Substitutions in an antibody Fv against an AraC-type domain protein

The target was an AraC-type arabinose-binding/dimerisation domain-containing protein.

Target sequence: MRWDELRGSREDRPTLMIKKLIRFLGCVVQIHKFAAADREGCFHTHPAWALRVVLWGGYVEETGCGRWRVWFPGRIGIVRPSYEHRIAGLMNGKSSWSLWVRGPKVAPIKLRGY

Starting Fv, with heavy (HC) and light (LC) chains each numbered sequentially: VH: QVQLQESGPGLVAPSQSLSITCTVSGFSLTDYFVNWVRQPPGKGLEWLGMIRLLGTTSYNSALKSRLSISKDNSKSQVFLKMNSLHTDDTARYYCARSLLLPYDYWGQGTTLTVSS VL: DIVLTQSPASLSASVGETVTITCRASGNLDALLAWYQQKQGKSPQLLVYYADYLEDGVPSRFSGSGSGTQYSLKINSLQPDDFGSYYCQHQDSGQGTFGGGTKLEIK

A model of the two together, with the target as the first chain:
């Protein structure tokens, strides 16, 4: 599978890999592979409203206010642009795969601790 | 092989301070959190606090004013300090490794007795 | 802060029986719950994490379940080695806590 974007808070390897599947009116359906946790203290926001659906593996996120949340396979949720988080860990220690339906971009991504 | 070993003074008087050292091997303190947990004789487990990868800490809210956790990554050591000891602080003190939720490796614990 | 209430506080059972231990939380844990076994005189040992993931090397007769504020540890077909104390535990980045424990004794 060829990846369209590689992102990360780490210099040694990507933490997130993105494949874009469908584009329609500024919305993008994407596959996300989390390959590693974000570095401690490295948080980000999002450019758009999005729907996340965890397909395989699962991960734990840390919110900007310091709470952990578990995203096990099958979990579905809405992401606001202002939602600040980092990927704190992978539940199986290997990877986590999600479907990401991103709406039209309405905000810049804000980074903290990068 | 992952190991954690606690060492401490064994017996201290009330109002004094406790210092316990957790020496770790088989992993780096830059890769894992370390938690402190105590267990009074015949009673349950009580979380005291943790130190994260970059040295930030969190403490049990009820004990926060008396606790301090620090580490030396190069020596593979984590330190627990507790001030103003009471007889109620008599317990077995453990250190335990975690990255997130689960504490997958524990030391064997060291006993602290607070008595005059 | 989250409070974990385990029940029962103690339990007597025979080898071969199935038992269930419960852990109730004062707020949503979001599956951030683990179970530990502690045999007398020993350190706790991890059994289950993220509510229902079994730690490597733990017998499959142990299983965890639950969500939100209600969690359970089930032990099928008790063996002599299973008697001891059991603790649930919650952790987030700011606070950890343990349940009060359940002592499982041979009947």
């Amino acid at each position: 599978m060829r990846w369209d974007e590689l992102r990360g808070s780490r210099e040694d390897r990507p933490t997130l890999m993105i494949k874009k599947l469908i584009r329609f009116l500024g919305c993008v359906v994407q596959i996300h592979k989390f390959a590693a946790a974000d570095r401690e203290g490295c948080f980000h926001t999002h450019p758009a409203w999005a729907l996340r659906v965890v397909l395989w593996g699962g991960y734990v996120e840390e919110t900007g206010c310091g709470r952990w949340r578990v995203w096990f396979p099958g979990r579905i949720g809405i992401v606001r642009p202002s939602y600040e988080h980092r990927i704190a860990g992978l539940m199986n220690g290997k990877s986590s795969w999600s479907l990401w339906v991103r709406g039209p971009k309405v905000a810049p991504i804000k980074l903290r601790g990068y | 092989q992952v190991q954690l070993q606690e060492s401490g003074p064994g017996l201290v008087a009330p109002s004094q301070s406790l210092s316990i050292t957790c020496t770790v091997s088989g992993f780096s303190l830059t890769d894992y959190f370390v938690n402190w947990v105590r267990q009074p004789p015949g009673k349950g487990l009580e979380w005291l606090g943790m130190i994260r990868l970059l040295g930030t800490t969190s403490y049990n809210s009820a004990l926060k004013s008396r606790l301090s956790i620090s580490k030396d990554n190069s020596k593979s050591q984590v330190f627990l300090k507790m001030n103003s000891l009471h007889t109620d602080d008599t317990a077995r003190y453990y250190c335990a490794r975690s990255l997130l939720l689960p504490y997958d490796y524990w030391g064997q614990g060291t006993t602290l007795t607070v008595s005059s | 802060d989250i409070v974990l209430t385990q029940s029962p506080a103690s339990l007597s059972a025979s080898v071969g029986e199935t038992v269930t231990i419960t852990c109730r939380a004062s707020g949503n844990l979001d599956a951030l719950l683990a179970w530990y076994q502690q045999k007398q005189g020993k350190s706790p040992q991890l059994l289950v994490y993220y509510a229902d993931y079994l730690e490597d090397g733990v017998p499959s007769r142990f299983s965890g379940s639950g969500s939100g504020t209600q969690y359970s540890l089930k032990i099928n077909s008790l063996q002599p080695d299973d008697f001891g104390s059991y603790y649930c535990q919650h952790q987030d980045s700011g606070q950890g806590t343990f349940g009060g424990g359940t002592k499982l004794e041979i009947k």

All structures and binding outcomes described here were predicted computationally, not measured.

(1) The first variant combined HC L100N with LC L29V and S93A, and ranked lower than the starting design. HC Asn100 kept the leucine's contacts with target Val60 and Trp68 but lost Ala88 and Gly89. LC Ala93 lacked the serine's hydrogen bond to the target Gly66 backbone, and LC position 29 made no stable contact before or after. The three effects could not be separated.

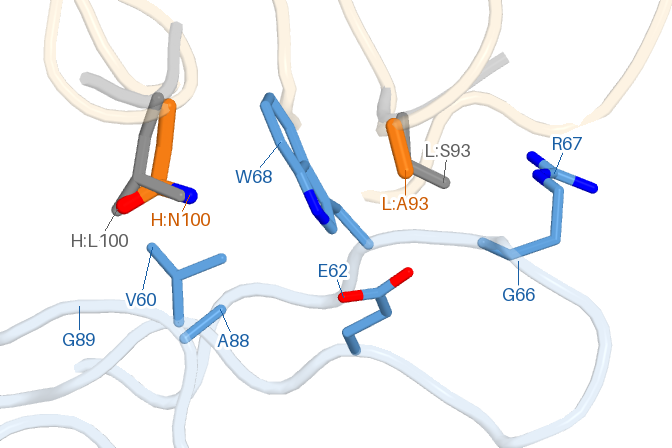
HC L100N and LC S93A near target Val60, Gly66 and Trp68, with old side chains gray, new ones orange and target residues blue. Each close-up shows one of several predicted models, with close polar atoms joined by dashes; the text follows the consensus of the predictions, so the two can differ.

(2) LC Y50N greatly reduced predicted binding. The tyrosine had rested against target Val60, Val70 and Met91, a hydrophobic patch that a small polar amide would probably cover poorly. The variant could not be placed reliably on the target.

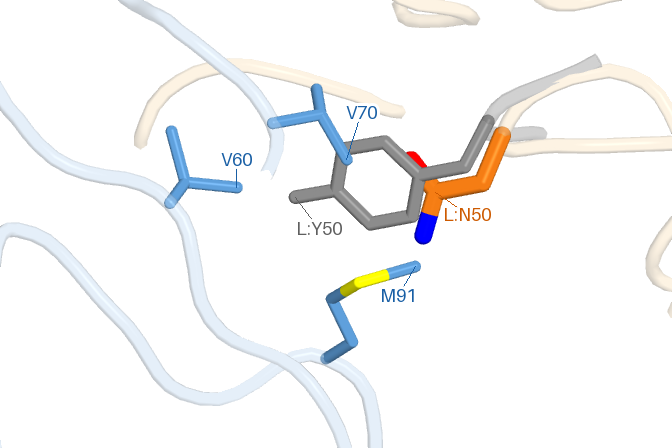
LC Y50N overlaid on the earlier pose, with target Val60, Val70 and Met91.

(3) LC A31Y with S93A improved predicted binding, and this variant became the current lead. LC Ala31 had only grazed target Val70, whereas the tyrosine lay against both Val70 and Phe72. LC Ala93 again gave up the serine's hydrogen bond. Elsewhere, HC Arg52 gained salt bridges to target Glu40 and Glu62 while nearing the like-charged Arg86. The added aromatic contact plausibly helped, although neither substitution was tested alone.

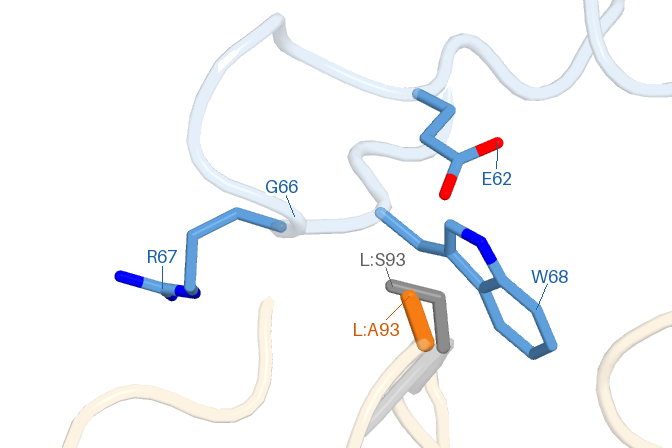
LC S93A beside target Glu62, Gly66, Arg67 and Trp68.

(4) HC L101I ranked far lower than the current lead. The leucine's marginal contact with target Trp68 disappeared and the pose shifted, separating HC Leu100 from Trp68 and HC Arg52 from target Glu62. Branching closer to the backbone may have disturbed the shape of CDR-H3.

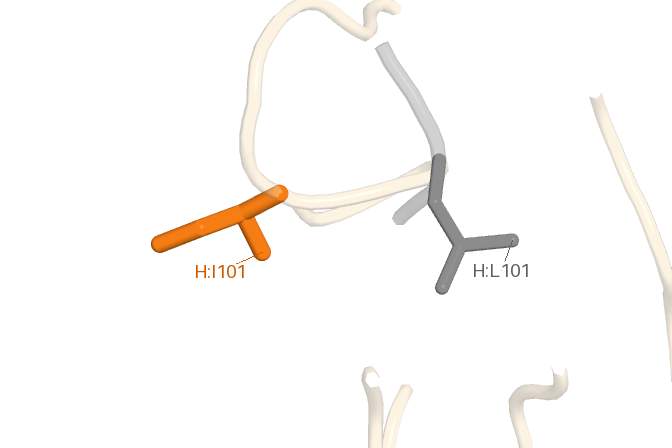
HC L101I, with the earlier binder overlaid on the new pose.

(5) LC L32V was computed to be favorable and was carried forward. The shorter side chain kept its contact with target Trp68 but no longer reached Val70. Backbone hydrogen bonds formed from LC Asn28 to target Arg67 and from LC Ala93 to target Gly66, while those from LC Asp30 and Asp92 to the target backbone were lost. Valine may have let the LC loops settle differently along this strand.

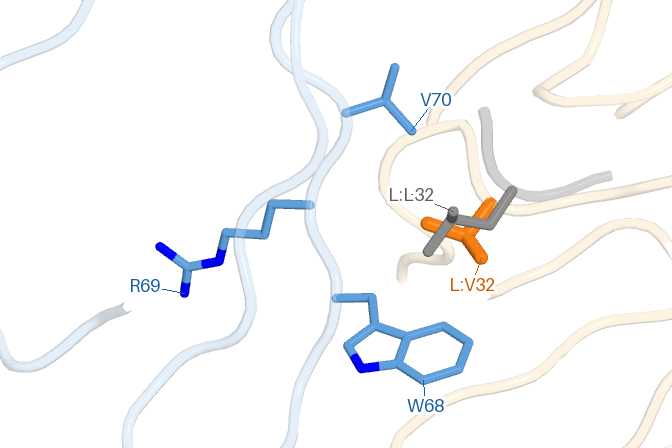
LC L32V beside target Trp68, Arg69 and Val70.

(6) Pairing HC L100N with LC Y53R gave a poorer predicted binder. HC position 100 still touched target Val60, Trp68 and Ala88, and LC position 53 still touched target Met91, so the contacts did not explain the decline.

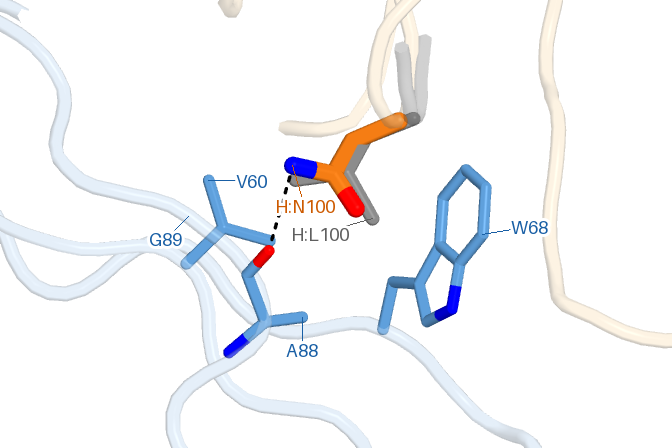
HC L100N among target Val60, Trp68, Ala88 and Gly89.

(7) With HC L100N alone, predicted binding was essentially unchanged, and the current lead was retained. Asparagine met target Val60, Trp68 and Ala88 as leucine had, suggesting that a strictly hydrophobic residue was unnecessary. The comparison implicated LC Y53R in the decline of variant 6, at least alongside HC Asn100.

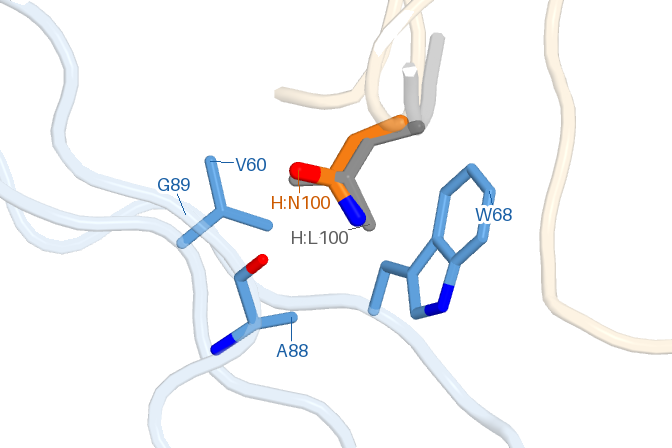
HC L100N with target Val60, Trp68, Ala88 and Gly89.

(8) A variant carrying HC R52E with LC Y53N and Q91L ranked far lower and yielded no dependable model of the complex. In the current lead, HC Arg52 paired with target Glu40 and Glu62, LC Tyr53 contacted target Met91, and LC Gln91 contacted target Trp68. A glutamate facing two acidic residues would probably be repelled, but the LC changes could also have contributed.

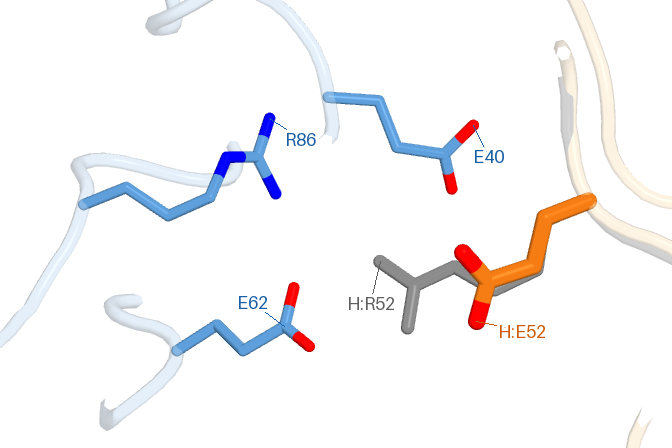
HC R52E overlaid on the earlier pose, with target Glu40, Glu62 and Arg86.

(9) LC H90R was computed to be strongly unfavorable. The histidine had made only glancing contact with target Arg67. Arginine placed a positive charge close to that residue, making repulsion a likely cause.

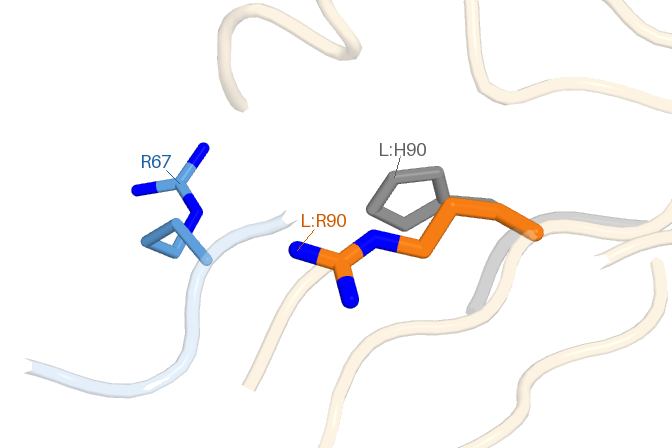
LC H90R beside target Arg67.

(10) Predicted binding was sharply reduced by LC D92E. Glutamate preserved the aspartate's salt bridge to target Arg67 and added packing against it, while LC Ala93 gained contact with target Trp68. These contacts did not account for the large penalty from one extra methylene group.

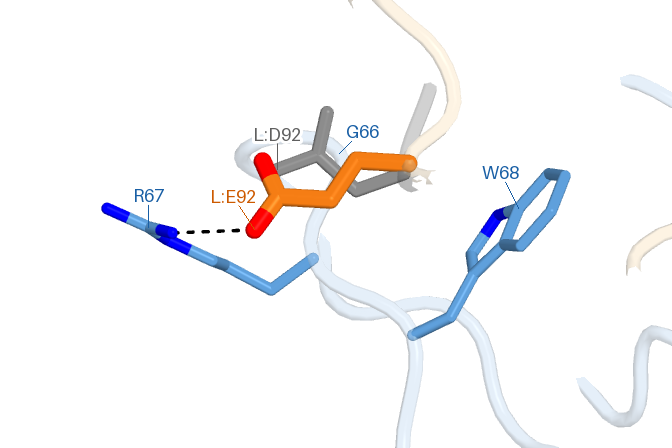
LC D92E near target Gly66, Arg67 and Trp68.

(11) HC L53K ranked about level with the current lead and was not adopted. Lysine only brushed target Glu40, against which leucine had packed, and HC Arg52 lost its salt bridge to that residue. Placing a positive residue near this acidic one thus brought no evident benefit.

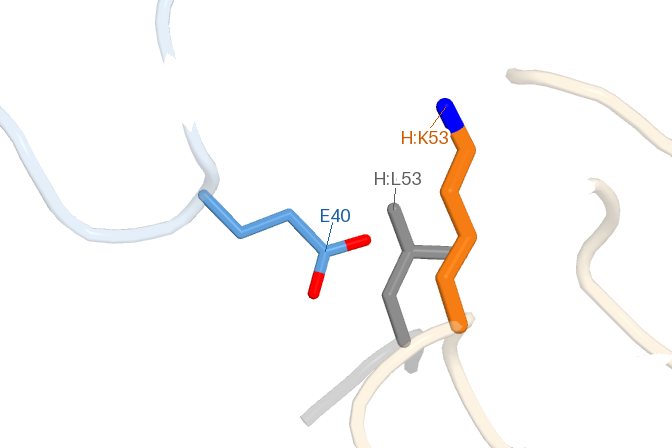
HC L53K beside target Glu40.

(12) LC D30E together with Y31M reduced predicted binding. LC Glu30 kept the salt bridge to target Arg75, added another to Arg69 and formed a backbone hydrogen bond with Val70. LC Met31 contacted target Val70 and Phe72, as tyrosine had. Loss of the ring or the greater flexibility of both side chains may have outweighed the new interactions.

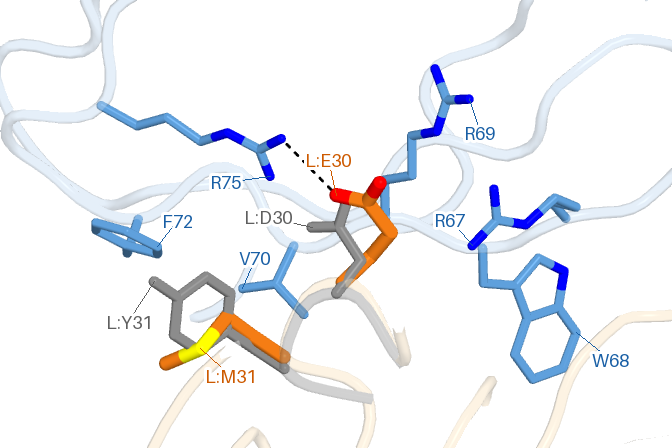
LC D30E and Y31M near target Arg69, Val70, Phe72 and Arg75.

(13) HC L100G with LC Y31A produced a much poorer predicted binder whose position on the target was uncertain. The substitutions removed the leucine that met target Val60, Trp68 and Ala88 and the ring that met Val70 and Phe72. Lost packing at either site or both was a plausible cause.

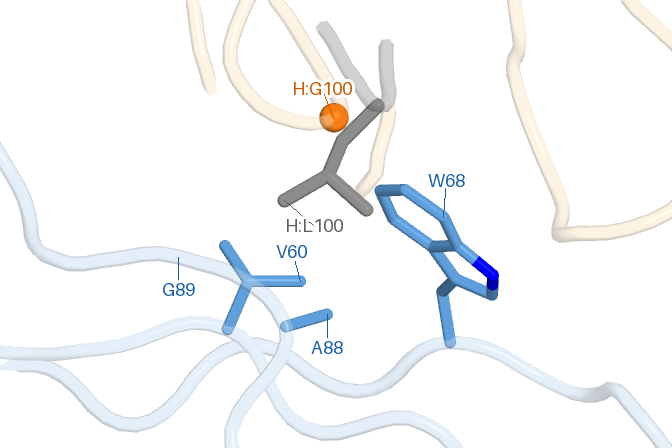
HC L100G with target Val60, Trp68, Ala88 and Gly89.

(14) The combination of HC R52K with LC D30R and Y31F was computed to be highly unfavorable, and no reliable arrangement emerged. LC Asp30 had paired with target Arg75 and lain against Arg69, so reversing its charge probably introduced repulsion. Any effect of altering the HC Arg52 salt bridges or removing the LC Tyr31 hydroxyl remained unresolved.

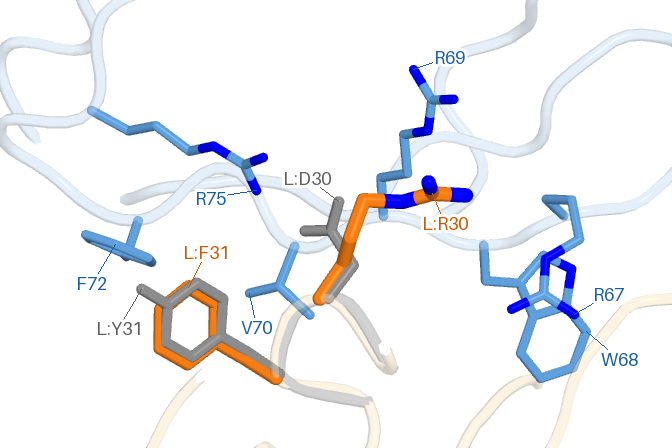
LC D30R and Y31F overlaid on the earlier pose, with target Arg69, Val70, Phe72 and Arg75.

(15) HC L100N with LC Y53R and G94K ranked higher and became the current lead. HC Asn100 and LC Arg53 kept their predecessors' contacts. LC Lys94 formed a hydrogen bond to the backbone of target Cys65, where glycine had made no lasting contact, and LC Asp92 gained packing against target Arg67. Because only G94K distinguished this design from variant 6, it accounted for the improvement in this background, possibly through the new hydrogen bond.

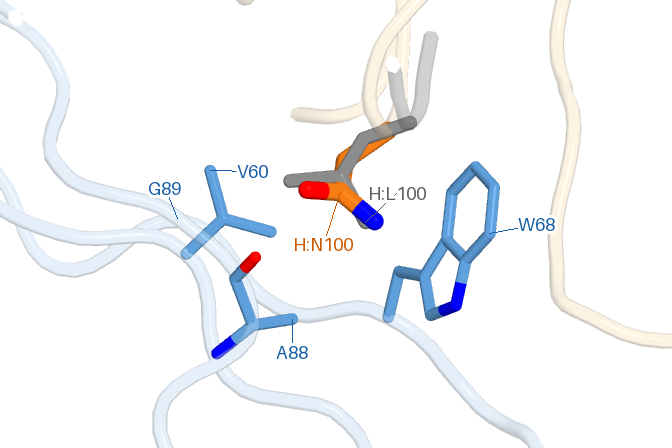
HC L100N near target Val60, Trp68, Ala88 and Gly89.

(16) HC L54F and N100S with LC Y31F greatly reduced predicted binding. HC Phe54 retained the contacts with target Glu40 and added Arg10 and Arg39, but HC Ser100 lost target Ala88. LC Phe31 held none of the tyrosine's contacts with target Val70, Phe72 and Arg75, and LC Arg53 left target Met91. The losses apparently outweighed the gains, though no single substitution could be blamed.

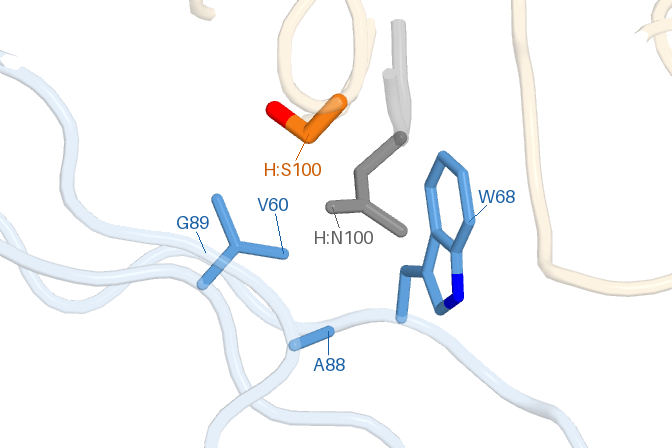
HC N100S with target Val60, Trp68, Ala88 and Gly89.

Variant 15 was the best design overall, ranking far higher than the start with a confidently modelled interface. It carried HC L100N and LC A31Y, L32V, Y53R, S93A and G94K.

Final sequence: VH: QVQLQESGPGLVAPSQSLSITCTVSGFSLTDYFVNWVRQPPGKGLEWLGMIRLLGTTSYNSALKSRLSISKDNSKSQVFLKMNSLHTDDTARYYCARSLNLPYDYWGQGTTLTVSS VL: DIVLTQSPASLSASVGETVTITCRASGNLDYVLAWYQQKQGKSPQLLVYYADRLEDGVPSRFSGSGSGTQYSLKINSLQPDDFGSYYCQHQDAKQGTFGGGTKLEIK

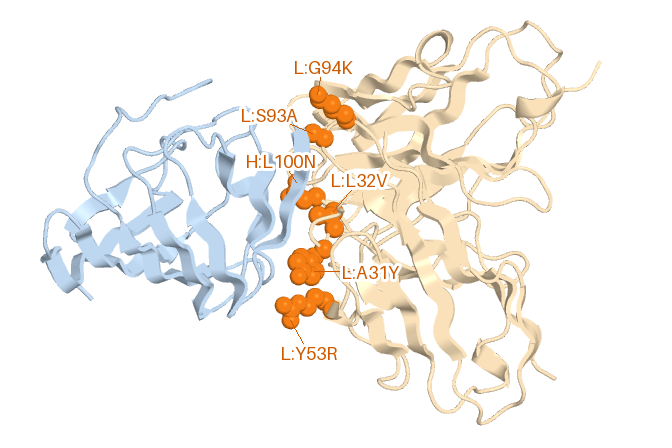
The final complex, with the target pale blue, the binder pale orange and side chains that differ from the start as orange spheres.

Overall, the predictions favored a binder that covered the target's hydrophobic strand surface and matched the charges around it. Target Trp68 was surrounded by HC Phe33, LC Gln91, a compact valine at LC 32 and a medium-sized leucine or asparagine at HC 100. Tyrosine suited LC 50, against target Val60, Val70 and Met91, and LC 31, against target Val70 and Phe72. The favored charges were arginine at HC 52, facing target Glu40 and Glu62, and aspartates at LC 30 and 92, facing the target's Arg67, Arg69 and Arg75 cluster. LC Ala93 and Lys94 supplied hydrogen bonds to the target backbone.

The predictions disfavored a small polar residue at LC 50, arginine at LC 90, and even the conservative substitutions HC L101I and LC D92E. Charge reversal at HC 52 or LC 30 and replacement of LC Tyr31 also appeared best avoided, although these were tested only alongside other changes. Additional contacts did not by themselves ensure better predicted binding.